# Side-chain substitutions in a minibinder against nucleoside 2-deoxyribosyltransferase

The target is a nucleoside 2-deoxyribosyltransferase from Pelotomaculum, possibly a single domain of the full protein.

Target sequence: MLVYLAGAISWYIRNNKFNECLKWRISLTEKLNMLDVKCFNACTNLKQNMLYTNLSNLKQNVFYLSESDIIIVNTDHILESPGTIFELTYCYLKQKPVIGLGINENINSSFHLSSCIDQYLKDEDEVVEYIKSLYHLEIK

The starting minibinder has 63 residues: MTIRLIKKGDVSEETEERRLKALALFEQFLRASDDDGMSPEDKKFYLEFFRRFLNDNGFELIV

Computed backbone of the complex, before any changes:
């Protein structure tokens, strides 16, 4: 089972807060790995090569987005994130399940964007329990 | 910027609602991409993807 971890990245880079967008992806990956769930974390690819990997990273992101069973989107700063807006649009058109991590009032200013998310959960533990229950998973 | 979707034929009410939402989301993408300083090459990648995807749903994206 593959989970795609979506959310703002470029906003965090511009604001010198890259660790914040990385940390929740690592944390959720560790929690879901306990259920034998694999995650795609786009932040790991950004560290390796920013000079000539930009188009390669976009292609990899779209590939893993297409292969994922469910998308978890961190709702913080997604109005400022063109990559996340694209990913939510893709999931809407492909009818892929999308679960929101965190309740963020900023997204409510866009009905079309906020309605791309099937359900909002308040924290990582609720996301883990939702996936565990939905797919009948067990702690390995 | 002038962005429009044109209908290629008869479409259901549900398909028309999906078209309008996709257009609104694409306009949000373009605004965010401009504010983010996205390169023309990256924007071209996303535009080509949107164009192909909307064409498969019976709409032509004009940018």
């Amino acid at each position: 089972m593959l989970v795609y971890l979506a959310g703002a990245i470029s906003w965090y880079i511009r604001n010198n807060k890259f660790n914040e967008c990385l940390k929740w992806r690592i944390s959720l990956t560790e929690k879901l790995n306990m259920l034998d769930v694999k995650c795609f974390n786009a932040c790991t690819n950004l560290k390796q090569n920013m000079l000539y990997t930009n188009l390669s990273n976009l292609k990899q992101n779209v590939f893993y987005l297409s292969e994922s069973d469910i998308i978890i989107v961190n709702t913080d700063h997604i109005l400022e994130s063109p990559g996340t807006i694209f990913e939510l649009t893709y999931c809407y058109l492909k009818q892929k399940p999308v679960i929101g991590l965190g309740i963020n009032e900023n997204i409510n200013s866009s009905f079309h964007l906020s309605s791309c998310i099937d359900q909002y959960l308040k924290d990582e533990d609720e996301v883990v329990e939702y996936i565990k229950s939905l797919y009948h998973l067990e702690i390995k | 910027m002038t962005i429009r979707l044109i209908k290629k034929g008869d479409v259901s009410e549900e398909t028309e609602e999906r078209r309008l939402k996709a257009l609104a989301l694409f306009e949000q993408f373009l605004r965010a991409s401009d504010d983010d300083g996205m390169s023309p090459e990256d924007k071209k990648f996303y535009l080509e993807f949107f164009r192909r995807f909307l064409n498969d749903n019976g709409f032509e994206l004009i940018v």

The site is mostly helical. Target Pro82, Phe86, Thr89, Tyr92 and Leu93 form a largely nonpolar strip, flanked by Leu55, Leu58 and Val62 on one side and His112, Leu113 and Ser115 on the other. Target Arg14 and Lys94 supply positive charges near its ends. The binder covers this surface with two helices, the first facing the His112 side and the second the Leu58 side.

All structures and binding outcomes described here come from computation, and none has been measured. Each mutant is built on the best design so far, termed the working design, and replaces it only if predicted to bind better.

## Phe29 to Tyr and Ala32 to Pro

Against the starting design, Phe29 to Tyr with Ala32 to Pro is predicted to give a far poorer binder. Both original residues rest on target Pro82, and Phe29 also meets target Phe86. The mutant cannot be placed reliably. Proline may break the first helix, although its effect cannot be separated from that of the tyrosine.

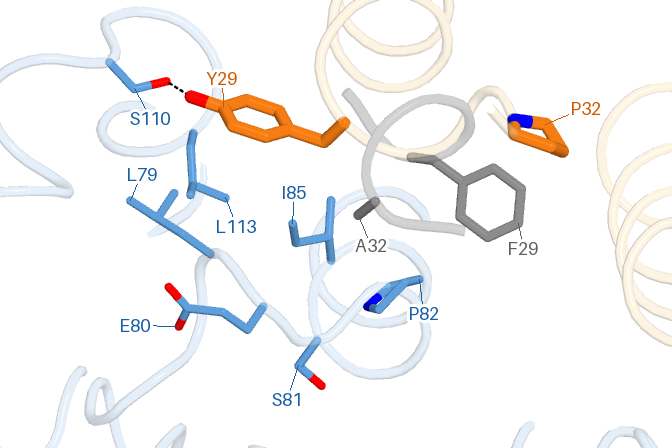
Phe29 to Tyr and Ala32 to Pro near target Pro82 and Ile85, with old side chains gray, new ones orange and target residues blue. Throughout, dashed lines are the polar contacts of just the one model drawn; some don't hold up in repeat predictions, and the text doesn't count them.

## Tyr46 to Trp and Phe53 to Gly

The Tyr46 to Trp and Phe53 to Gly mutations severely compromise predicted affinity. Tryptophan keeps the tyrosine's contacts with target Leu58 and Phe86 and adds Gly83, whereas glycine gives up nearly all of the phenylalanine's packing against target Leu93 and Lys94. The missing ring and a more flexible helix plausibly outweigh a new salt bridge from binder Asp56 to target Lys94.

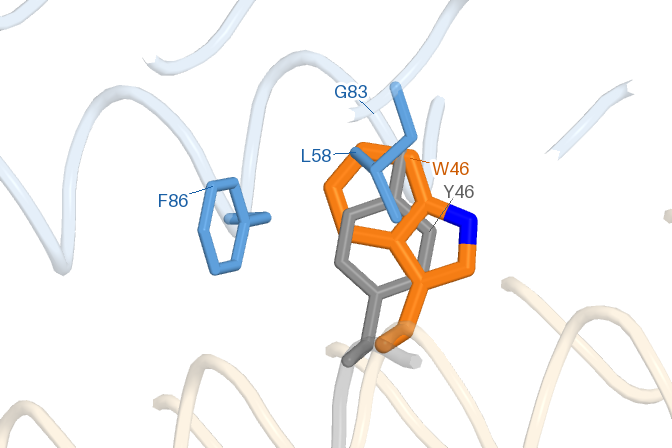
Tyr46 to Trp beside target Leu58, Gly83 and Phe86.

## Lys21 to Leu and Ser33 to Arg

With Lys21 to Leu and Ser33 to Arg, the binder is expected to grip more loosely than the working design. Leucine still lies against target Tyr92 and His112 but lacks the lysine's hydrogen bonds to target Ser115. Arginine only grazes target Pro82, where serine packed, and binder Met38 also loses that contact. Either mutation could be responsible.

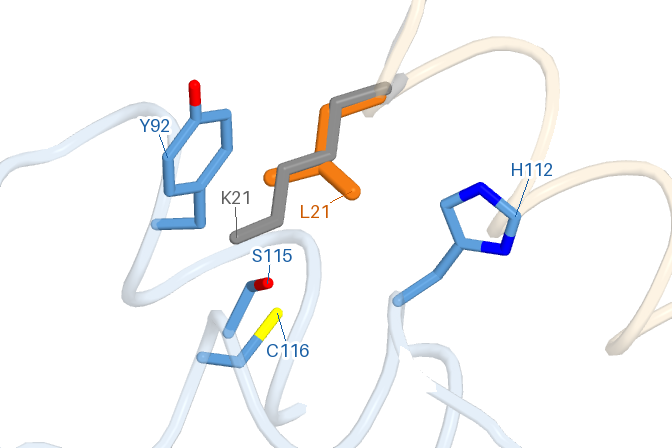
Lys21 to Leu beside target Tyr92, His112 and Ser115.

## Leu25 to Ile and Phe49 to Tyr

Relative to the working design, Leu25 to Ile with Phe49 to Tyr is predicted to bind worse. Isoleucine retains target His112 and Leu113 but loses Thr89 and Cys116, suggesting that branching nearer the backbone fits this recess poorly. On the second helix, tyrosine keeps target Val62 and Phe86 but loses Tyr90, which may also contribute.

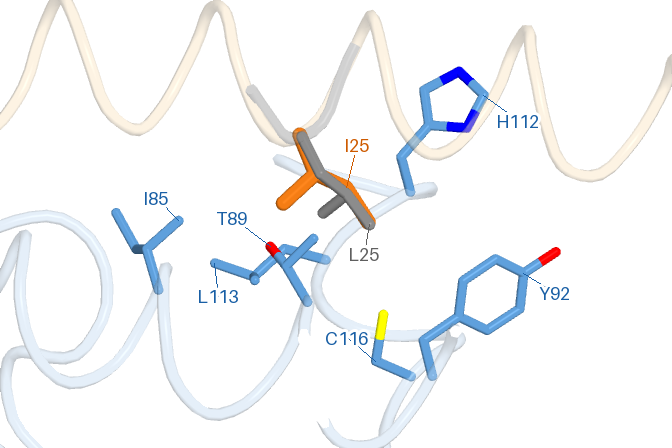
Leu25 to Ile among target Thr89, His112, Leu113 and Cys116.

## Phe29 to Tyr and Glu41 to Asp

Phe29 to Tyr with Glu41 to Asp is predicted to leave a poorer binder. Neither acid at position 41 makes a lasting target contact, so suspicion falls on the tyrosine, which keeps target Pro82 but loses Phe86. Binder Tyr46 also parts from target Phe86. The added hydroxyl may be hard to accommodate on this nonpolar patch.

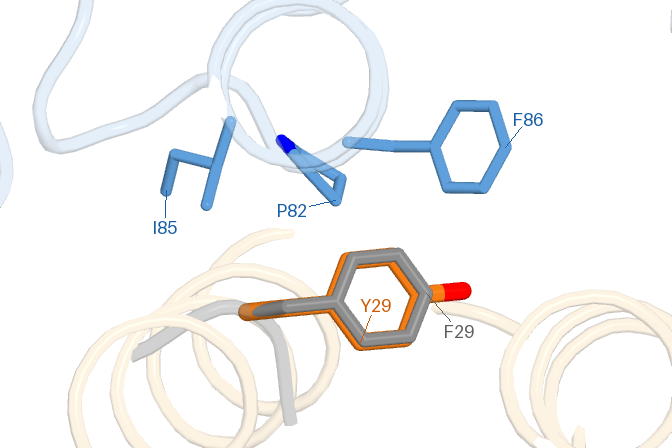
Phe29 to Tyr beside target Pro82, Ile85 and Phe86.

## Arg18 to Asn and Leu25 to Arg

The Arg18 to Asn and Leu25 to Arg mutations sharply reduce predicted affinity, and no dependable complex emerges. Binder Arg18 originally lies on target Tyr92 and hydrogen-bonds to the Leu93 backbone, which asparagine may be too short to reach. Arginine at position 25 would force a long, charged side chain into the mostly nonpolar recess that leucine fills.

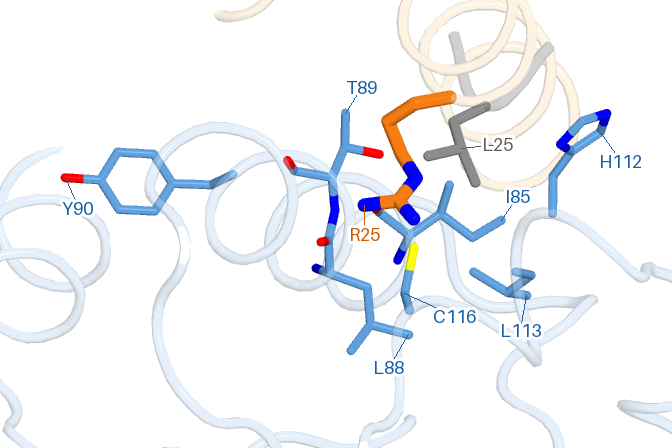
Leu25 to Arg, superimposed on the earlier design's pose, near target Thr89, His112 and Leu113.

## Leu25 to Phe and Phe50 to Gly

Once Leu25 to Phe and Phe50 to Gly are made, the expected grip is much looser. The new ring keeps the leucine's partners and adds target Tyr92. Glycine, however, only brushes target Phe86, where binder Phe50 covers both Phe86 and Thr89. A central cavity is a likely cause, even though binder Phe26 gains a contact with target Phe86.

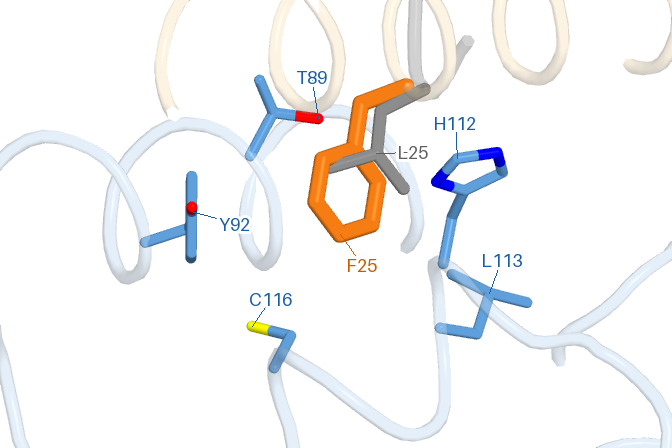
Leu25 to Phe among target Thr89, Tyr92, His112 and Cys116.

## Arg18 to Phe and Phe45 to Asp

Arg18 to Phe with Phe45 to Asp is predicted to bind better than the working design, and both mutations are carried forward. Binder Phe18 stays on target Tyr92 and trades the backbone hydrogen bond for packing against Leu93, while binder Leu25 also reaches Tyr92. An aromatic ring plausibly suits this nonpolar ledge. Binder Asp45 keeps only target Leu55, giving up Leu58, Lys59 and Val62, so the contacts offer no clear benefit there. Neither mutation can be credited alone.

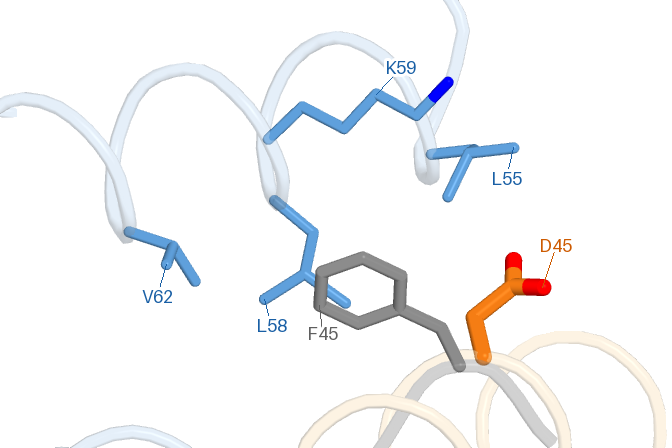
Phe45 to Asp beside target Leu55, Leu58, Lys59 and Val62.

## Lys21 to Arg and Phe29 to Met

Against the new working design, Lys21 to Arg with Phe29 to Met is predicted to give a far poorer binder. Arginine preserves the charge and the hydrogen bond to the target Ser115 side chain, but loses that residue's backbone and His112. Methionine stays on target Pro82 while exchanging Phe86 for Ile85, and binder Phe53 leaves target Val62 and Phe86. Similar chemistry appears not to make up for altered shape.

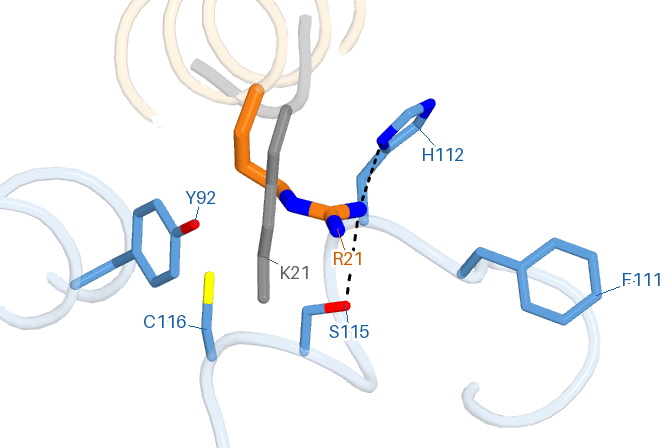
Lys21 to Arg beside target Tyr92, His112 and Ser115.

## Leu25 to Ile and Asn57 to Gln

The Leu25 to Ile and Asn57 to Gln mutations lower predicted affinity. Glutamine hydrogen-bonds to the backbone of target Leu93, a residue the asparagine scarcely reaches, but isoleucine loses target Tyr92 and Leu113. Both mutants containing Ile25 thus fill the recess less completely, which points to a preference for leucine's shape.

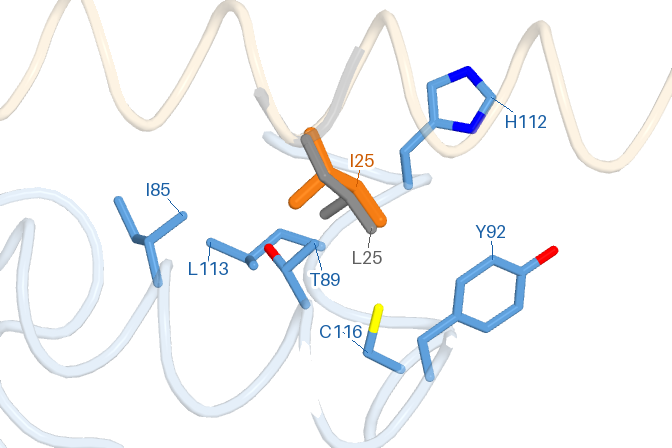
Leu25 to Ile among target Thr89, Tyr92, His112 and Leu113.

## Asp42 to Arg and Asp56 to Tyr

With Asp42 to Arg and Asp56 to Tyr, the binder is expected to hold the target less tightly. Arginine replaces a hydrogen bond to target Asn54 with one to the Tyr52 backbone and lies along target Tyr52 and Thr53. Tyrosine forfeits the salt bridge to target Lys94. Removing acids from the edges of a site bearing positive charges may explain the decline.

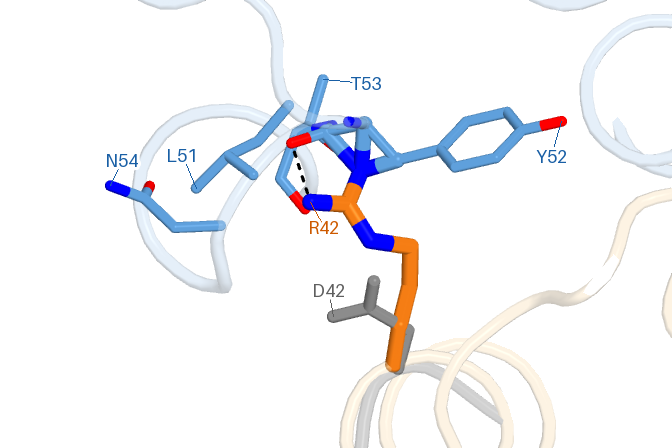
Asp42 to Arg beside target Tyr52, Thr53 and Asn54.

## Phe18 to Tyr and Phe29 to Met

Relative to the working design, Phe18 to Tyr with Phe29 to Met is predicted to bind far worse. Tyrosine keeps target Tyr92 and gains a hydrogen bond to Gln95, but releases Leu93. Methionine here retains target Pro82 and Phe86 and adds Ile85, yet binder Phe53 again leaves target Val62 and Phe86. The recurrence suggests that binder Phe29 helps to seat the second helix.

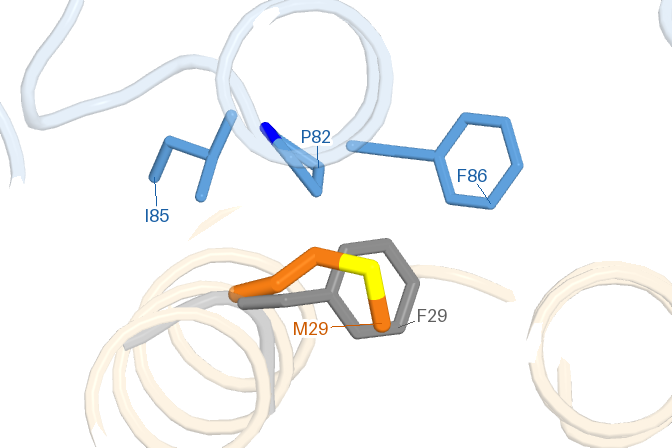
Phe29 to Met beside target Pro82, Ile85 and Phe86.

## Leu54 to Ala and Asn57 to His

Leu54 to Ala with Asn57 to His is predicted to give a better binder, which becomes the working design. Alanine surrenders the leucine's contact with target Leu93, while histidine, unlike the asparagine, both packs against Leu93 and hydrogen-bonds to its backbone. Binder Phe26 and Phe53 also gain contact with it. The smaller alanine may let these rings close around the target leucine, although the mutations are not tested separately.

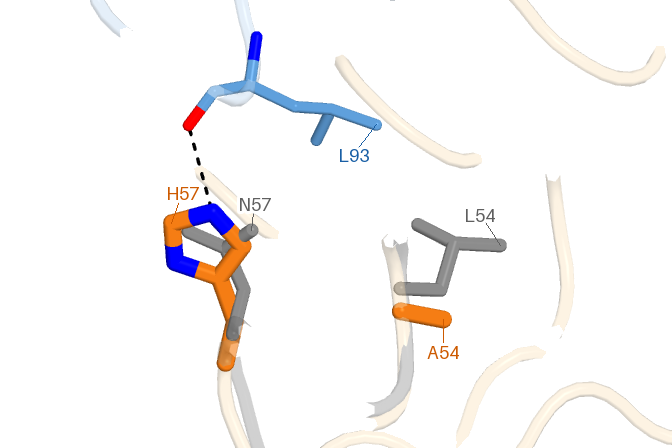
Asn57 to His and Leu54 to Ala around target Leu93.

## Phe26 to Ile and Phe50 to Leu

The Phe26 to Ile and Phe50 to Leu mutations boost predicted affinity, and both are retained. Leucine preserves the packing on target Phe86 and Thr89 that glycine lost, so position 50 seems to need nonpolar bulk but not a ring. Isoleucine largely withdraws from target Thr89 and Leu93, while binder Phe53 gains target Lys94. These contacts do not readily explain the improvement, though reduced crowding between the helices is possible.

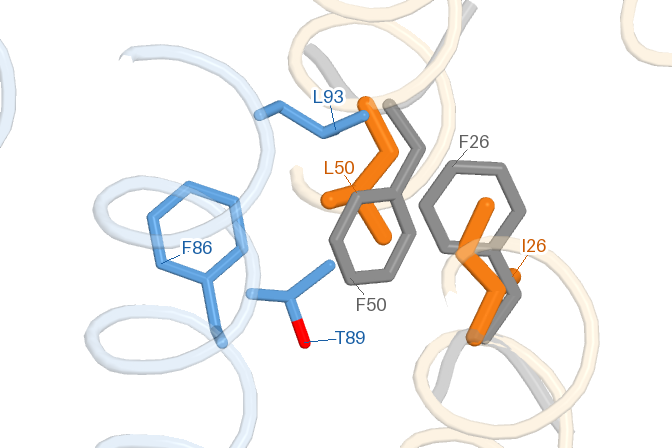
Phe50 to Leu and Phe26 to Ile near target Phe86, Thr89 and Leu93.

## Phe18 to Met and Asp36 to Glu

Once Phe18 to Met and Asp36 to Glu are made, the binder is expected to grip about as tightly as the working design, which stays in place. Methionine keeps target Tyr92 but not Leu93. Glutamate loses the aspartate's contacts with target Tyr52 but maintains the hydrogen bond to Ser10, the salt bridge to Arg14 and the packing on Pro82. Charge may matter more than length here.

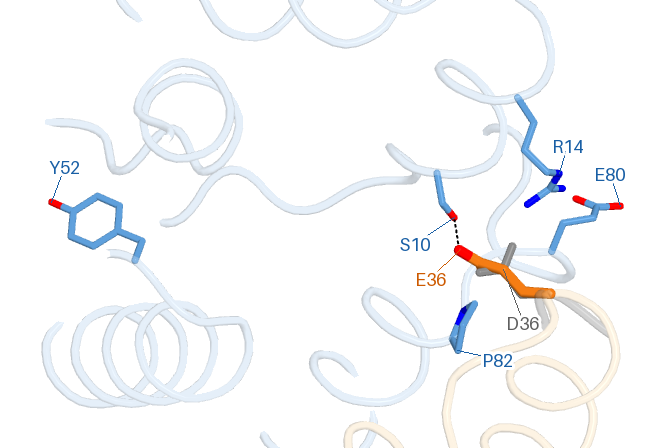
Asp36 to Glu among target Ser10, Arg14, Tyr52 and Pro82.

## Phe29 to Met and Asp36 to Asn

Phe29 to Met with Asp36 to Asn is predicted to bind far worse, and in a different orientation. Methionine moves from target Pro82 and Phe86 to Thr89 and His112. Asparagine abandons the aspartate's polar network and merely skims target Leu79, Ser109 and Ser110. Losing the charge plausibly frees an anchor, but the other Met29 mutants fare very poorly even with that charge intact.

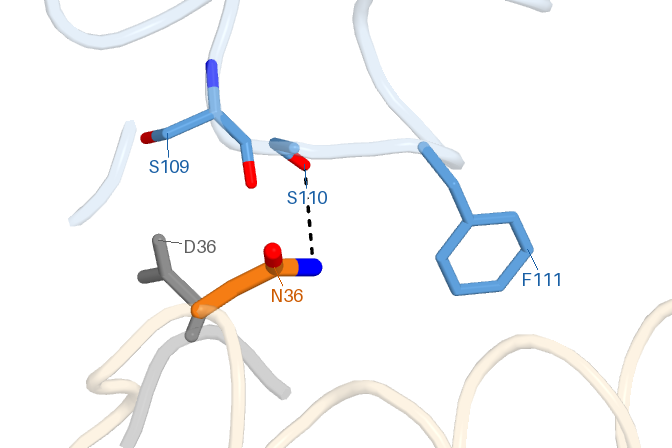
Asp36 to Asn, with the old binder superimposed on the new pose, near target Ser109, Ser110 and Phe111.

## Leu25 to Pro and Met38 to Glu

Against the working design, Leu25 to Pro with Met38 to Glu is predicted to leave a far poorer binder, with no trustworthy placement. Proline would be likely to distort the first helix and underfill the recess beside target His112. In the binder's loop, glutamate puts a charge where methionine rests on target Tyr52 and Pro82.

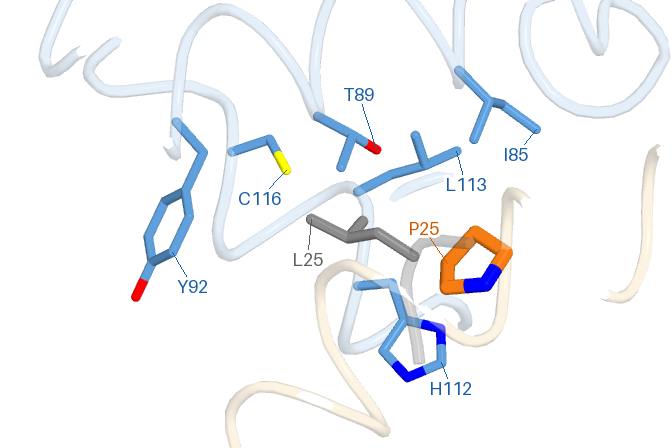
Leu25 to Pro near target Thr89, Tyr92, His112 and Leu113.

## Lys21 to Phe and Tyr46 to His

The Lys21 to Phe and Tyr46 to His mutations leave predicted affinity about the same and are not adopted. Phenylalanine loses the hydrogen bonds to target Ser115 but packs against it, Tyr92 and His112. Leucine had the same partners in a poorer mutant, so the broader ring may compensate better, or the accompanying mutations may account for the difference. Histidine keeps the tyrosine's contacts with target Leu58 and Phe86.

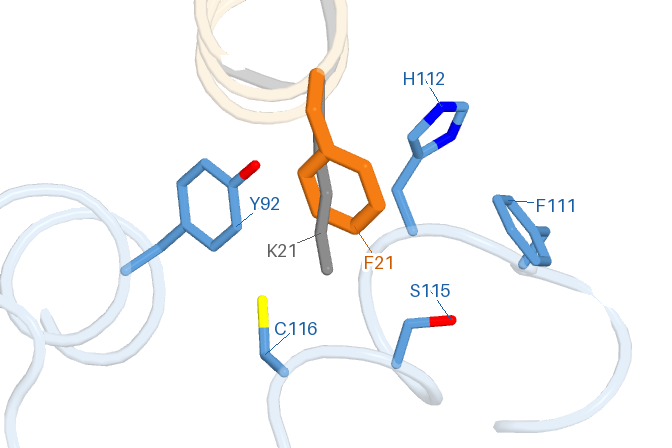
Lys21 to Phe beside target Tyr92, His112 and Ser115.

## Lys21 to Glu and Ala22 to Glu

With Lys21 to Glu and Ala22 to Glu, the expected grip is far looser, and the bound arrangement is uncertain. Glutamate cannot donate the lysine's hydrogen bonds to target Ser115. The second acid replaces an alanine at the fringe of target Tyr92 and Leu93, where burying adjacent negative charges would probably be costly.

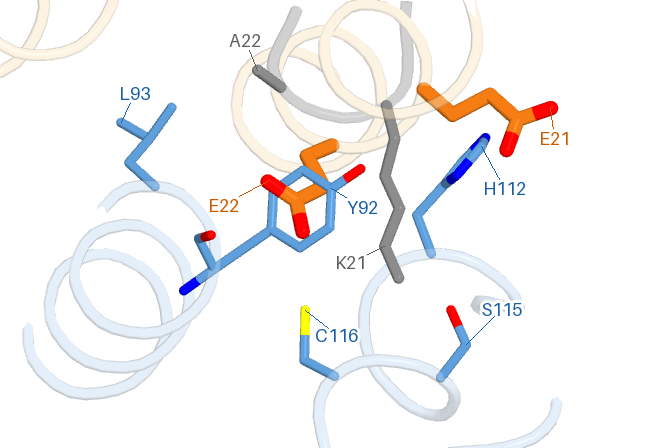
Lys21 to Glu and Ala22 to Glu, superimposed on the earlier design's pose, near target Tyr92, Leu93 and Ser115.

## The resulting design and the target's preferences

The best design combines Arg18 to Phe, Phe26 to Ile, Phe45 to Asp, Phe50 to Leu, Leu54 to Ala and Asn57 to His. It is predicted to bind far better than the starting design, with a confidently modelled interface.

Final sequence: MTIRLIKKGDVSEETEEFRLKALALIEQFLRASDDDGMSPEDKKDYLEFLRRFANDHGFELIV

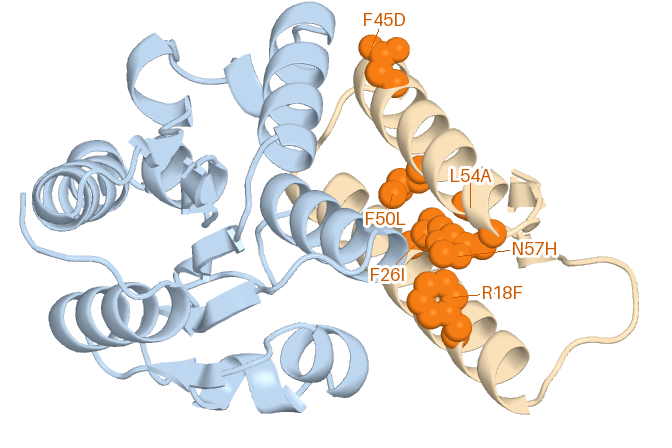
The final complex, with the target pale blue, the binder pale orange and side chains that differ from the start as orange spheres.

The predictions favor a closely fitted nonpolar center: binder Leu25 in the recess formed by target Thr89, His112, Leu113 and Cys116, and binder Phe29 across target Pro82 and Phe86. On the second helix, they favor rings at positions 46, 49 and 53 and a nonpolar residue such as leucine at 50, all gathered around target Phe86. Binder Phe18 and His57 enclose target Leu93, while positions 26, 45 and 54 can be smaller than at the start.

At the margins, the predictions favor an acid at binder position 36 facing target Arg14, another at 56 facing target Lys94, and lysine at 21 bonding to target Ser115, with phenylalanine a possible substitute. Allowing that every mutation was tested in a pair, they disfavor proline within the first helix, glycine in place of the second helix's packing residues, isoleucine or arginine at 25, methionine or tyrosine at 29, and paired acids at 21 and 22.